The starting design was a 66-residue helical minibinder directed against single-stranded DNA-binding protein. No experimental data lie behind this account: every structure and every judgment of binding was computed.

Target sequence: MNKVILVGRLAQDPEVRYTQTGKAVASFNLAVNRYVSQGQQQTDFIPIVAWERLAETCGNNLTKGQRILVEGRLQIRSYETADGQKRRVAEVVALSIEFLERKQTAAAGGGSGSSFDVSSIGSDVFPPEEEIPF

Starting binder sequence: DYREPYREMRDITRRMLREARNPEARAFLRRLLARVEEAERRGGEEGPEAFAALNTALILYFILYQ

This is the structural model for those sequences.
Amino acid sequence: MNKVILVGRLAQDPEVRYTQTGKAVASFNLAVNRYVSQGQQQTDFIPIVAWERLAETCGNNLTKGQRILVEGRLQIRSYETADGQKRRVAEVVALSIEFLERKQTAAAGGGSGSSFDVSSIGSDVFPPEEEIPF
Amino acid sequence: DYREPYREMRDITRRMLREARNPEARAFLRRLLARVEEAERRGGEEGPEAFAALNTALILYFILYQ
């Protein structure tokens, strides 16, 4: 079994590219805090790679600082240095991503705010405000 | 201490740039090398987040061009 489960925040916006065969790939680091001692935190920056539709979802919906849960697998790449030594680089290939914080900036008209809705729920009415002025 | 890791990344990136034939791969590597050289010049002052960004760009290079 090869399973990695991580919770953290994006250290940068996802970078989305397309391979020569047209497959989408997204890459970013996940900042994962760990408590070490005396109230100090240490942050691990874990490379995340997502493919195809998940990659496009990352590019369309994630920005630096967002908190997510990543479920995936550990992949080790090897490459050779100029002097012939082998080096290893680890990455997590995401299989699923869960958004742990809601962005509420797009819900300006109604049903806005947190997951807690008040009695004024027109939540199935998406805000008419558009982000794209043409 | 990120000075040695940045130096290693610079050396690898320089080698890959010398060997790459694809113009897009070469452009990617030139941008990466510039970023690595800047980070090395700063002695790793920006710390682990800056190193991680460069390391992930290197991983993306392997995915796209190798």

The binder's third helix lay across the target's β-strands. At one end, binder P48, E49 and A52 rested on target F45; in the middle, binder T56, L60 and I59 met target N29, V25 and P47, respectively; and at the other end, binder I63 reached target W51 while binder L64 met target R17 and T19. The first helix added contacts with target Y79, T81, A82 and R87. This design was the current lead at the outset, and a script chose the edits.

## Tryptophan at position 8

The first edit was E to W at position 8, in the first helix, where the glutamate formed a salt bridge with target R87. The variant's predicted affinity came out far behind the current lead's. Tryptophan still lay against target R87, but the binder shifted its pose. A bulky neutral ring probably could not replace the charge pairing.

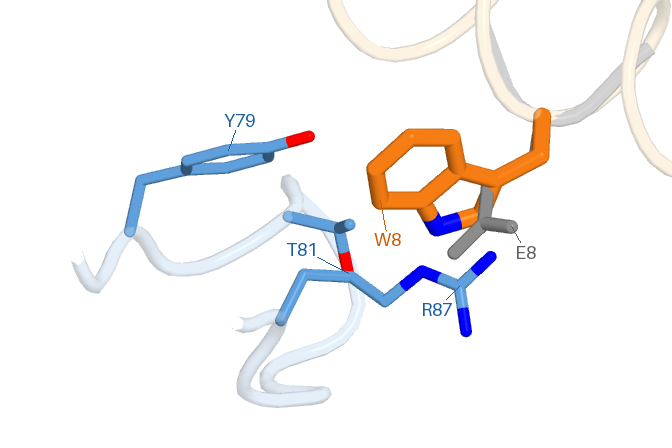
E to W at position 8 near target Y79, T81 and R87, with the old binder laid onto the new pose (old side chain gray, new orange, target residues blue). Dashes in these pictures mark polar contacts in a single prediction; the description keeps to bonds found in a majority of the models.

## Phenylalanine at position 64

The edit L to F at position 64 replaced the leucine lying against target R17 and T19. Much looser binding was predicted. No reliable pose emerged, which suggested that the site could not accommodate a rigid aromatic ring.

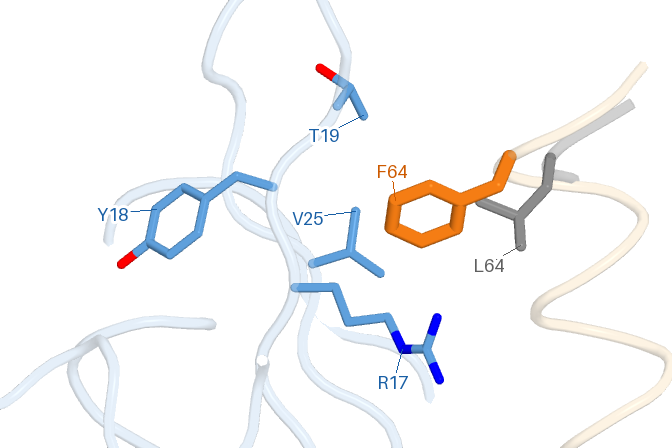
L to F at position 64, with target R17, Y18, T19 and V25.

## Methionine at position 64

The same leucine, beside target R17 and T19, underwent the edit L to M at position 64. Predicted binding dropped sharply. Methionine kept both partners and added target Y18, while binder L60 gained target R17. These contacts did not explain the loss, though leucine's branched shape may have mattered.

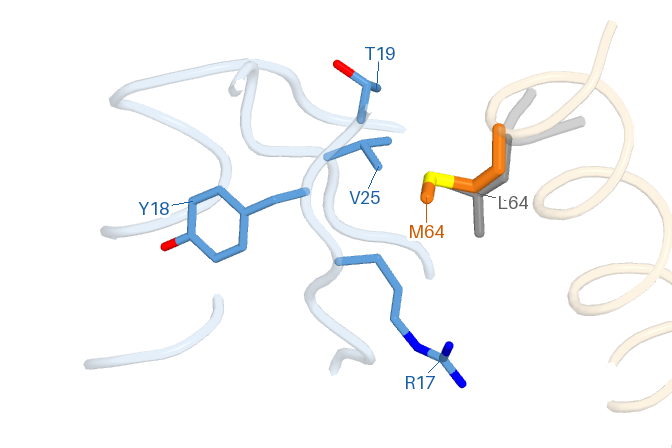
L to M at position 64, with target R17, Y18, T19 and V25.

## Alanine at 48 and proline at 56

This variant combined P to A at position 48 with T to P at position 56. The proline had rested on target F45; the threonine had contacted target S27 and F28 and hydrogen-bonded to target N29. The computed verdict was weakened binding.

Binder A48 made no lasting contact. Binder P56 met all three of threonine's partners, with a backbone hydrogen bond to target S27 but none to N29, and binder L60 gained target S27. Either the lost F45 contact or a proline straining the helix could have been responsible.

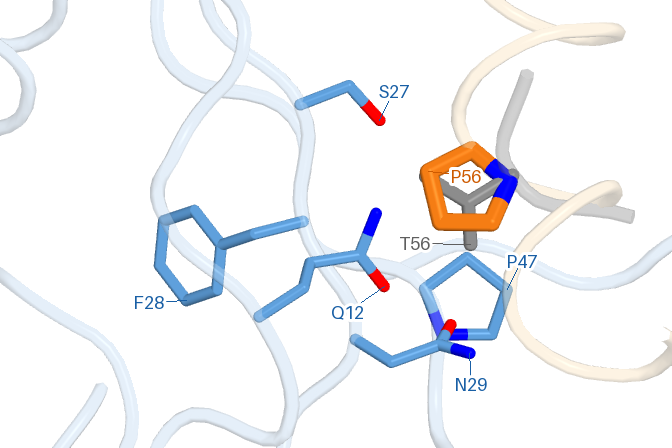
T to P at position 56, with target Q12, S27, F28, N29 and P47.

## Arginine at position 53

The edit A to R at position 53 replaced a third-helix alanine that only grazed target Q12 and N29. It was predicted to boost affinity, and the variant became the current lead.

Arginine hydrogen-bonded to the backbone of target A11, and binder L32, L54 and A57 gained contact with the target's terminal F134. Its long reach apparently outweighed several costs: it lay near the like-charged target K64, binder E49 lost its salt bridge to that lysine, and binder T56 stopped packing against target S27.

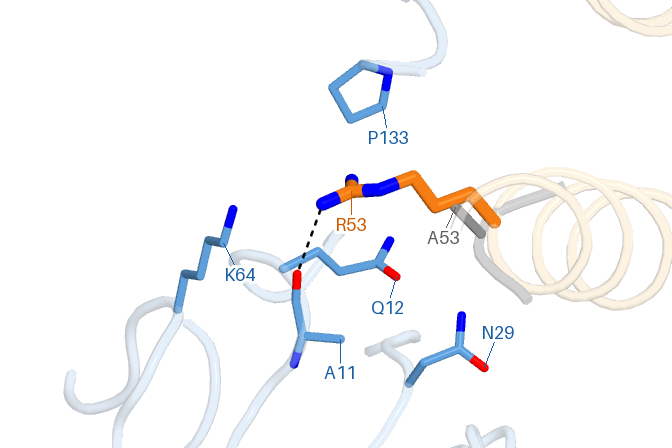
A to R at position 53, with target A11, Q12, N29, K64 and P133.

## Arginine at 8 and proline at 52

Here E to R at position 8 accompanied A to P at position 52. The glutamate had paired with target R87; the alanine had rested on target F45 and made a backbone hydrogen bond to target N29. Together the edits severely impaired modelled binding. No dependable pose remained. Repulsion from target R87 and distortion of the helix by proline were both plausible, but could not be separated.

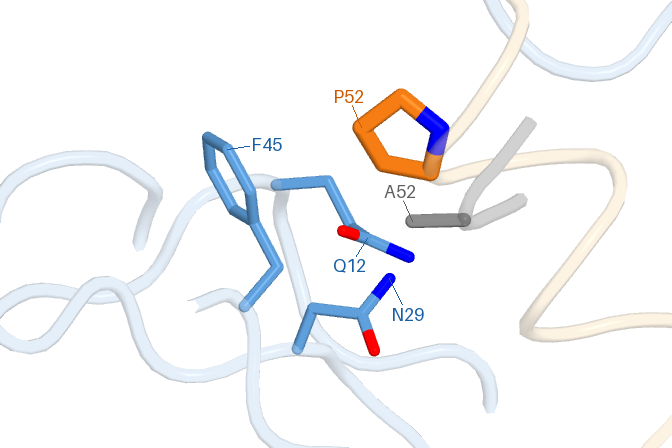
A to P at position 52, with target Q12, N29 and F45.

## Alanine at position 60

The edit L to A at position 60 shortened a side chain that, in the current lead, only brushed target E15, R17, V25 and S27. Predicted affinity fell far short of the current lead's, and the binder could not be placed with confidence. Such light contacts hardly explained this; leucine may have filled space or supported neighboring side chains.

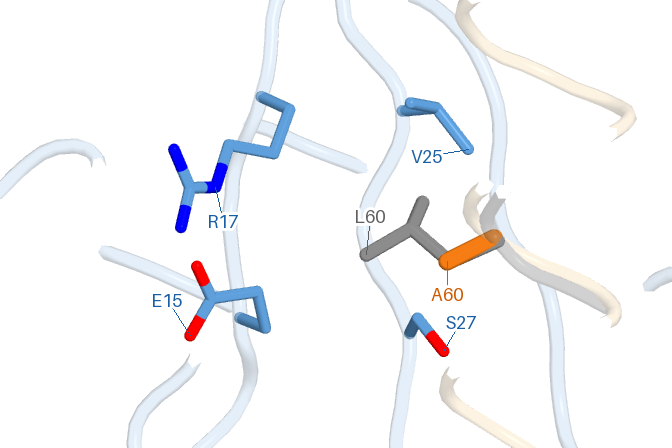
L to A at position 60 near target E15, R17, V25 and S27, with the variant laid onto the earlier design's pose.

## Phenylalanine at 64 alongside R53

The edit L to F at position 64 was repeated on the binder carrying R53, where leucine still met target R17 and T19. The prediction was much looser binding. Again no trustworthy pose was found, suggesting a local misfit that binder R53 could not offset.

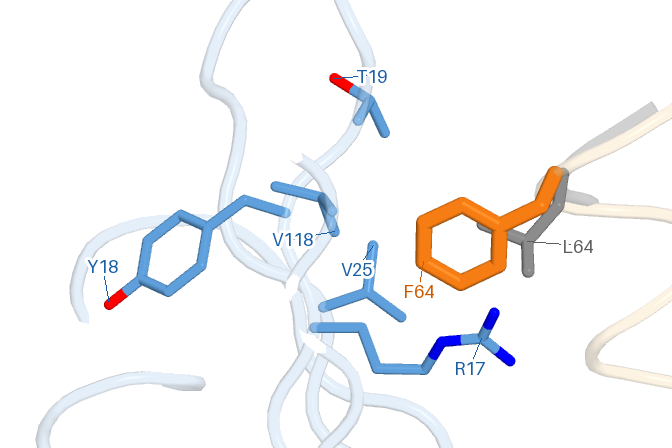
L to F at position 64, with target R17, Y18, T19, V25 and V118.

## Leucine at position 56

The edit T to L at position 56 removed the threonine that contacted target F28 and hydrogen-bonded to target N29. Predicted binding rose, and this variant became the current lead, with binder R53 retained. Leucine lay against target S27, F28, N29 and P47. Covering this patch with a larger nonpolar side chain seemed to be worth more than the hydrogen bond.

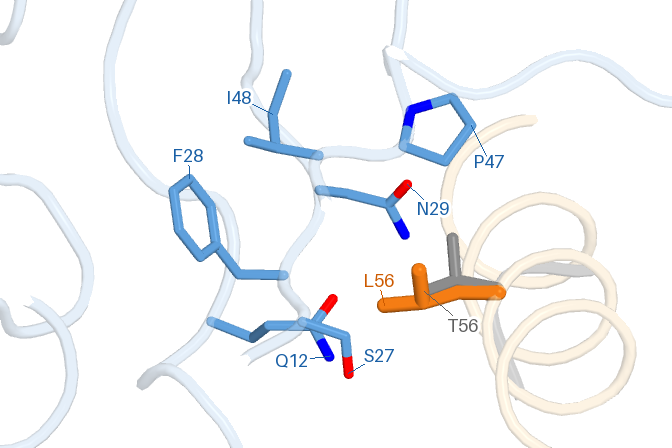
T to L at position 56, with target Q12, S27, F28, N29, P47 and I48.

## Alanine at position 32

The edit L to A at position 32 affected a second-helix leucine that rested on target F134. Binding was computed to be greatly weakened. Alanine made no stable target contact, and binder R35, L54 and A57 also lost F134. Leucine may have organized this hydrophobic patch, or helped hold the binder's helices together.

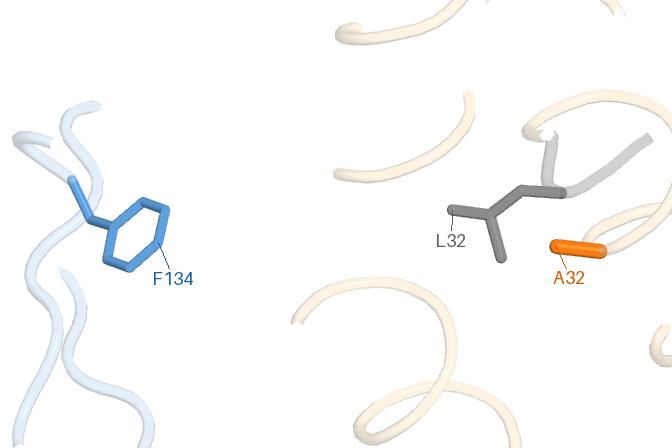
L to A at position 32, with target F134.

## Glutamine at 12 and tryptophan at 49

This variant paired I to Q at position 12 with E to W at position 49, whose original residues contacted target Y79 and F45, respectively. The pair was expected to reduce affinity substantially.

Glutamine kept target Y79, while tryptophan spread over target A11, Q12, N29, F45 and P127. Binder R15 gained target T81, binder F62 exchanged target R77 for V89, and binder L54 lost target F134. A polar group against tyrosine or crowding by tryptophan might have done the damage; neither edit was tested alone.

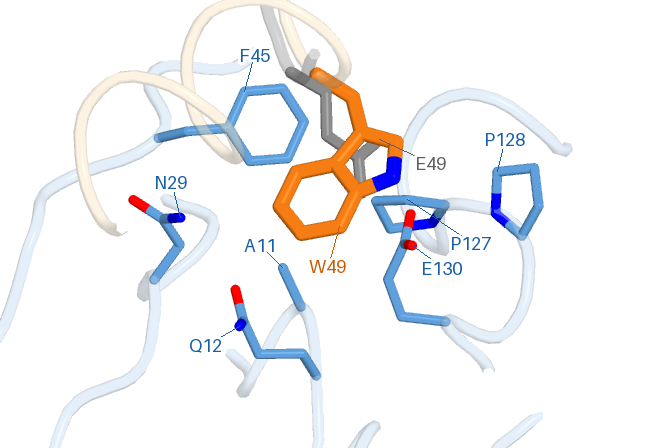
E to W at position 49, with target A11, Q12, N29, F45, P127, P128 and E130.

## Methionine at position 35

The edit R to M at position 35 replaced a second-helix arginine lying against target F134. It had essentially no effect on predicted binding, and the current lead stood. Methionine held no consistent target contact and binder L54 also lost F134, so these two contacts probably contributed little.

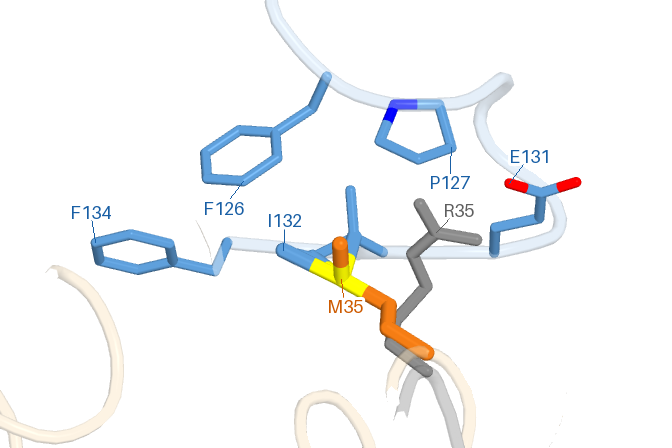
R to M at position 35, with target F126, P127, E131, I132 and F134.

## Glutamate at position 59

The edit I to E at position 59 replaced an isoleucine seated on target P47, V89 and E91. Modelled affinity came out well behind the current lead's. Glutamate packed only against target V89 and sat near the like-charged E91; binder F62 lost target R77, while binder R15 gained target A82. Charge repulsion and lost hydrophobic packing were the likely causes.

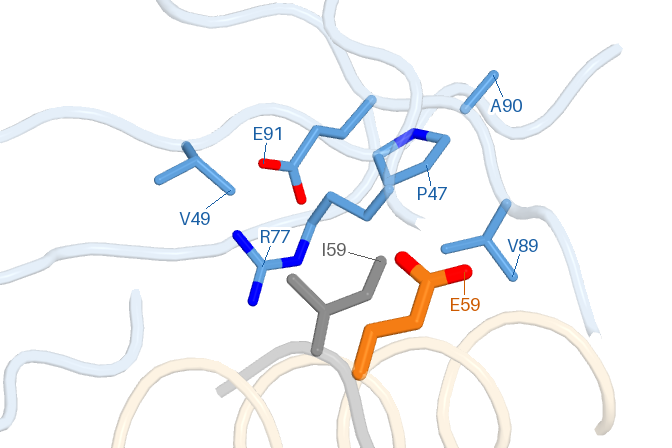
I to E at position 59, with target P47, V49, R77, V89, A90 and E91.

## Serine at position 52

The edit A to S at position 52 added a hydroxyl to the residue that rested on target F45 and hydrogen-bonded through its backbone to target N29. Far looser binding was predicted. Both contacts survived, leaving the loss unexplained, although a polar group may have been costly in such close quarters.

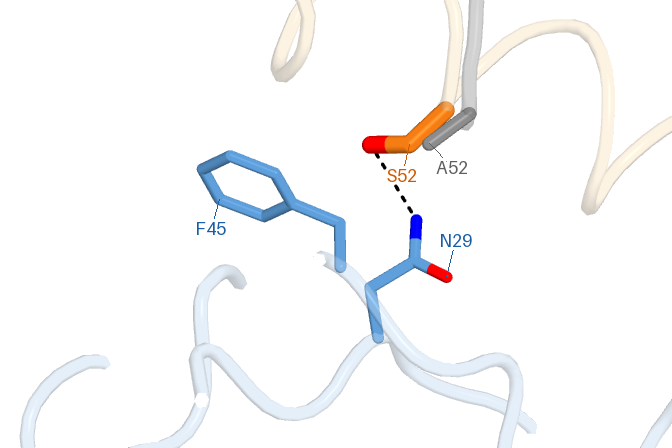
A to S at position 52, with target N29 and F45.

## Alanine at position 56

The edit L to A at position 56 trimmed the side chain covering target S27, F28, N29 and P47. Computed binding dropped. Alanine only skimmed target S27 and N29, supporting the inference that leucine helped by filling this space.

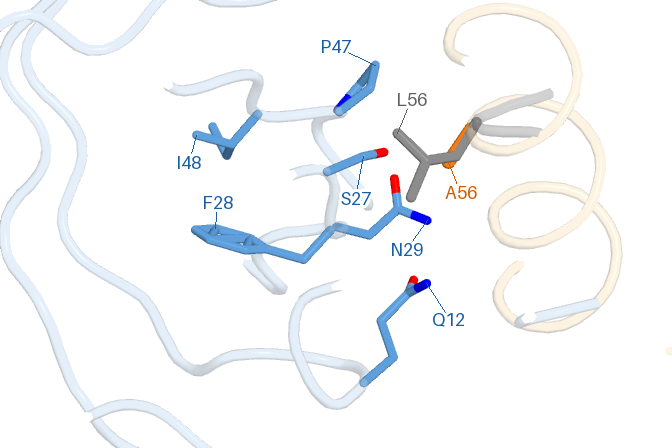
L to A at position 56, with target Q12, S27, F28, N29, P47 and I48.

## Lysine at 15 and methionine at 62

This variant joined R to K at position 15 with F to M at position 62. The arginine had hydrogen-bonded to the backbone of target E80, and the phenylalanine had lain against target R77 and Y79. Binding was predicted to improve, and both edits passed into the current lead.

Lysine only grazed target E80, T81 and A82, methionine kept just target R77, and binder R35, L54 and A57 lost target F134. These sparser contacts did not account for the gain, and neither edit could be credited individually.

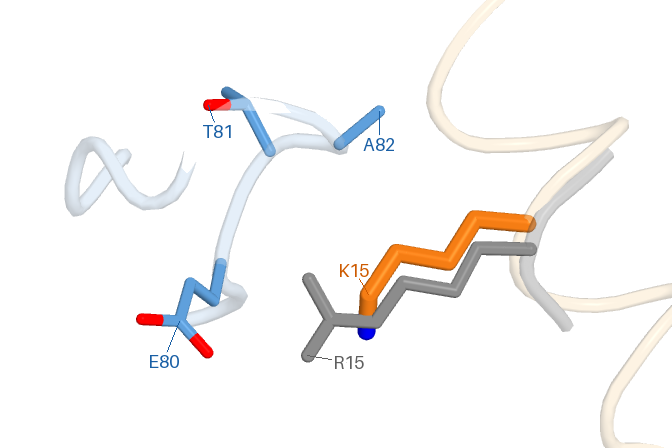
R to K at position 15, with target E80, T81 and A82.

## Histidine at 56 and tyrosine at 64

Here L to H at position 56 came with L to Y at position 64. The first leucine had covered target S27, F28, N29 and P47, and the second target R17 and T19. The combination was predicted to reduce affinity greatly, and it yielded no credible pose. Tyrosine may have clashed as phenylalanine seemed to, but histidine's share remained unknown.

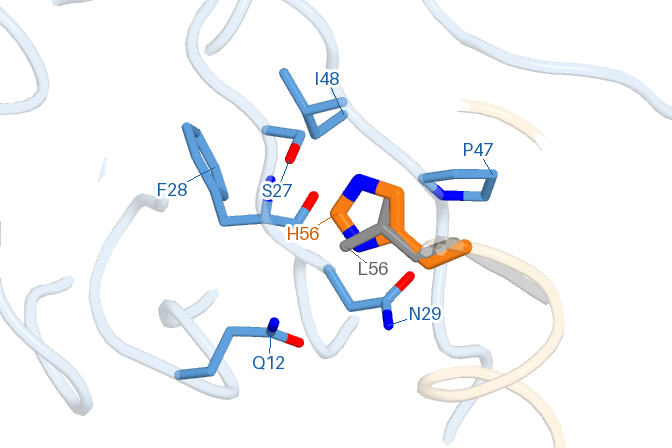
L to H at position 56 near target S27, F28, N29 and P47, with the variant laid onto the earlier design's pose.

## Isoleucine at 64 and glutamate at 65

This variant combined L to I at position 64 with Y to E at position 65. The leucine had met target R17 and T19, whereas the tyrosine only brushed target R17 and Q20. The edits badly impaired predicted binding.

The pose shifted. Isoleucine kept leucine's partners and added target V125, while glutamate met target F126. Binder F28 left target R17 for F126 and F134, and binder K15 gained target E80. Either the altered branching or the new charge could have displaced the binder.

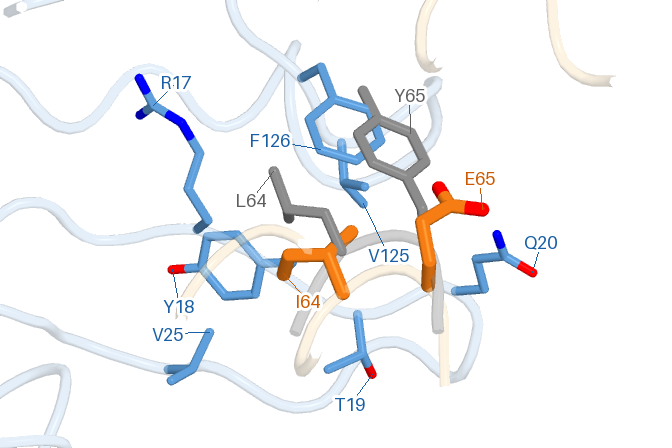
L to I at position 64 and Y to E at position 65 near target R17, T19, Q20, V125 and F126, with the old binder laid onto the new pose.

## What the target favored

The best design carried R to K at position 15, A to R at position 53, T to L at position 56 and F to M at position 62. Its interface was modelled with confidence, and its predicted binding far exceeded that of the starting design.

Final binder sequence: DYREPYREMRDITRKMLREARNPEARAFLRRLLARVEEAERRGGEEGPEAFARLNLALILYMILYQ

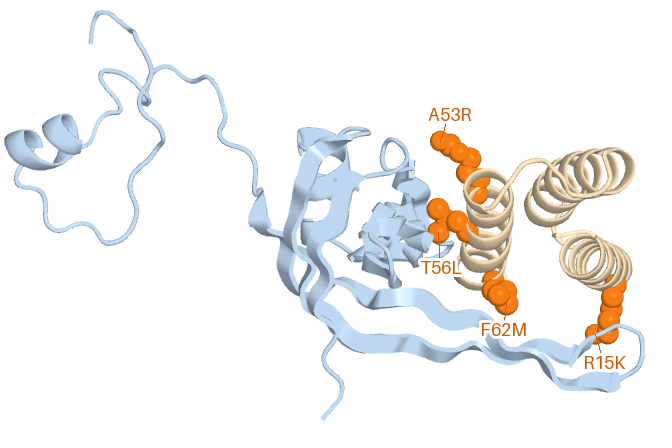
The final complex, with the target pale blue, the binder pale orange and side chains that differ from the start as orange spheres.

The predictions favored a closely fitted, largely nonpolar third helix on the target's strands: alanine at binder position 52 against target F45, leucine at 56 across target S27, F28, N29 and P47, isoleucine at 59 on target P47 and V89, leucine at 60, and leucine at 64 against target R17 and T19. Binder I63, on target V25, V49, W51 and R77, was never varied. At the edges, they favored binder E8 paired with target R87 and binder R53 reaching the backbone of target A11. Binder K15 and M62 were supported only as a pair, and binder L32 appeared worth keeping, although contacts with target F134 were not a steady feature of the final interface.

The predictions argued against trimming the binder's leucines at 32, 56 or 60, adding a hydroxyl at 52, placing an acid beside target E91, or giving up the salt bridge to target R87. Both variants that put proline into the third helix fared worse, though each carried a second edit, and so did every variant that replaced binder L64. Additional contacts were no guarantee of tighter predicted binding; the shape and charge of each side chain appeared to matter more.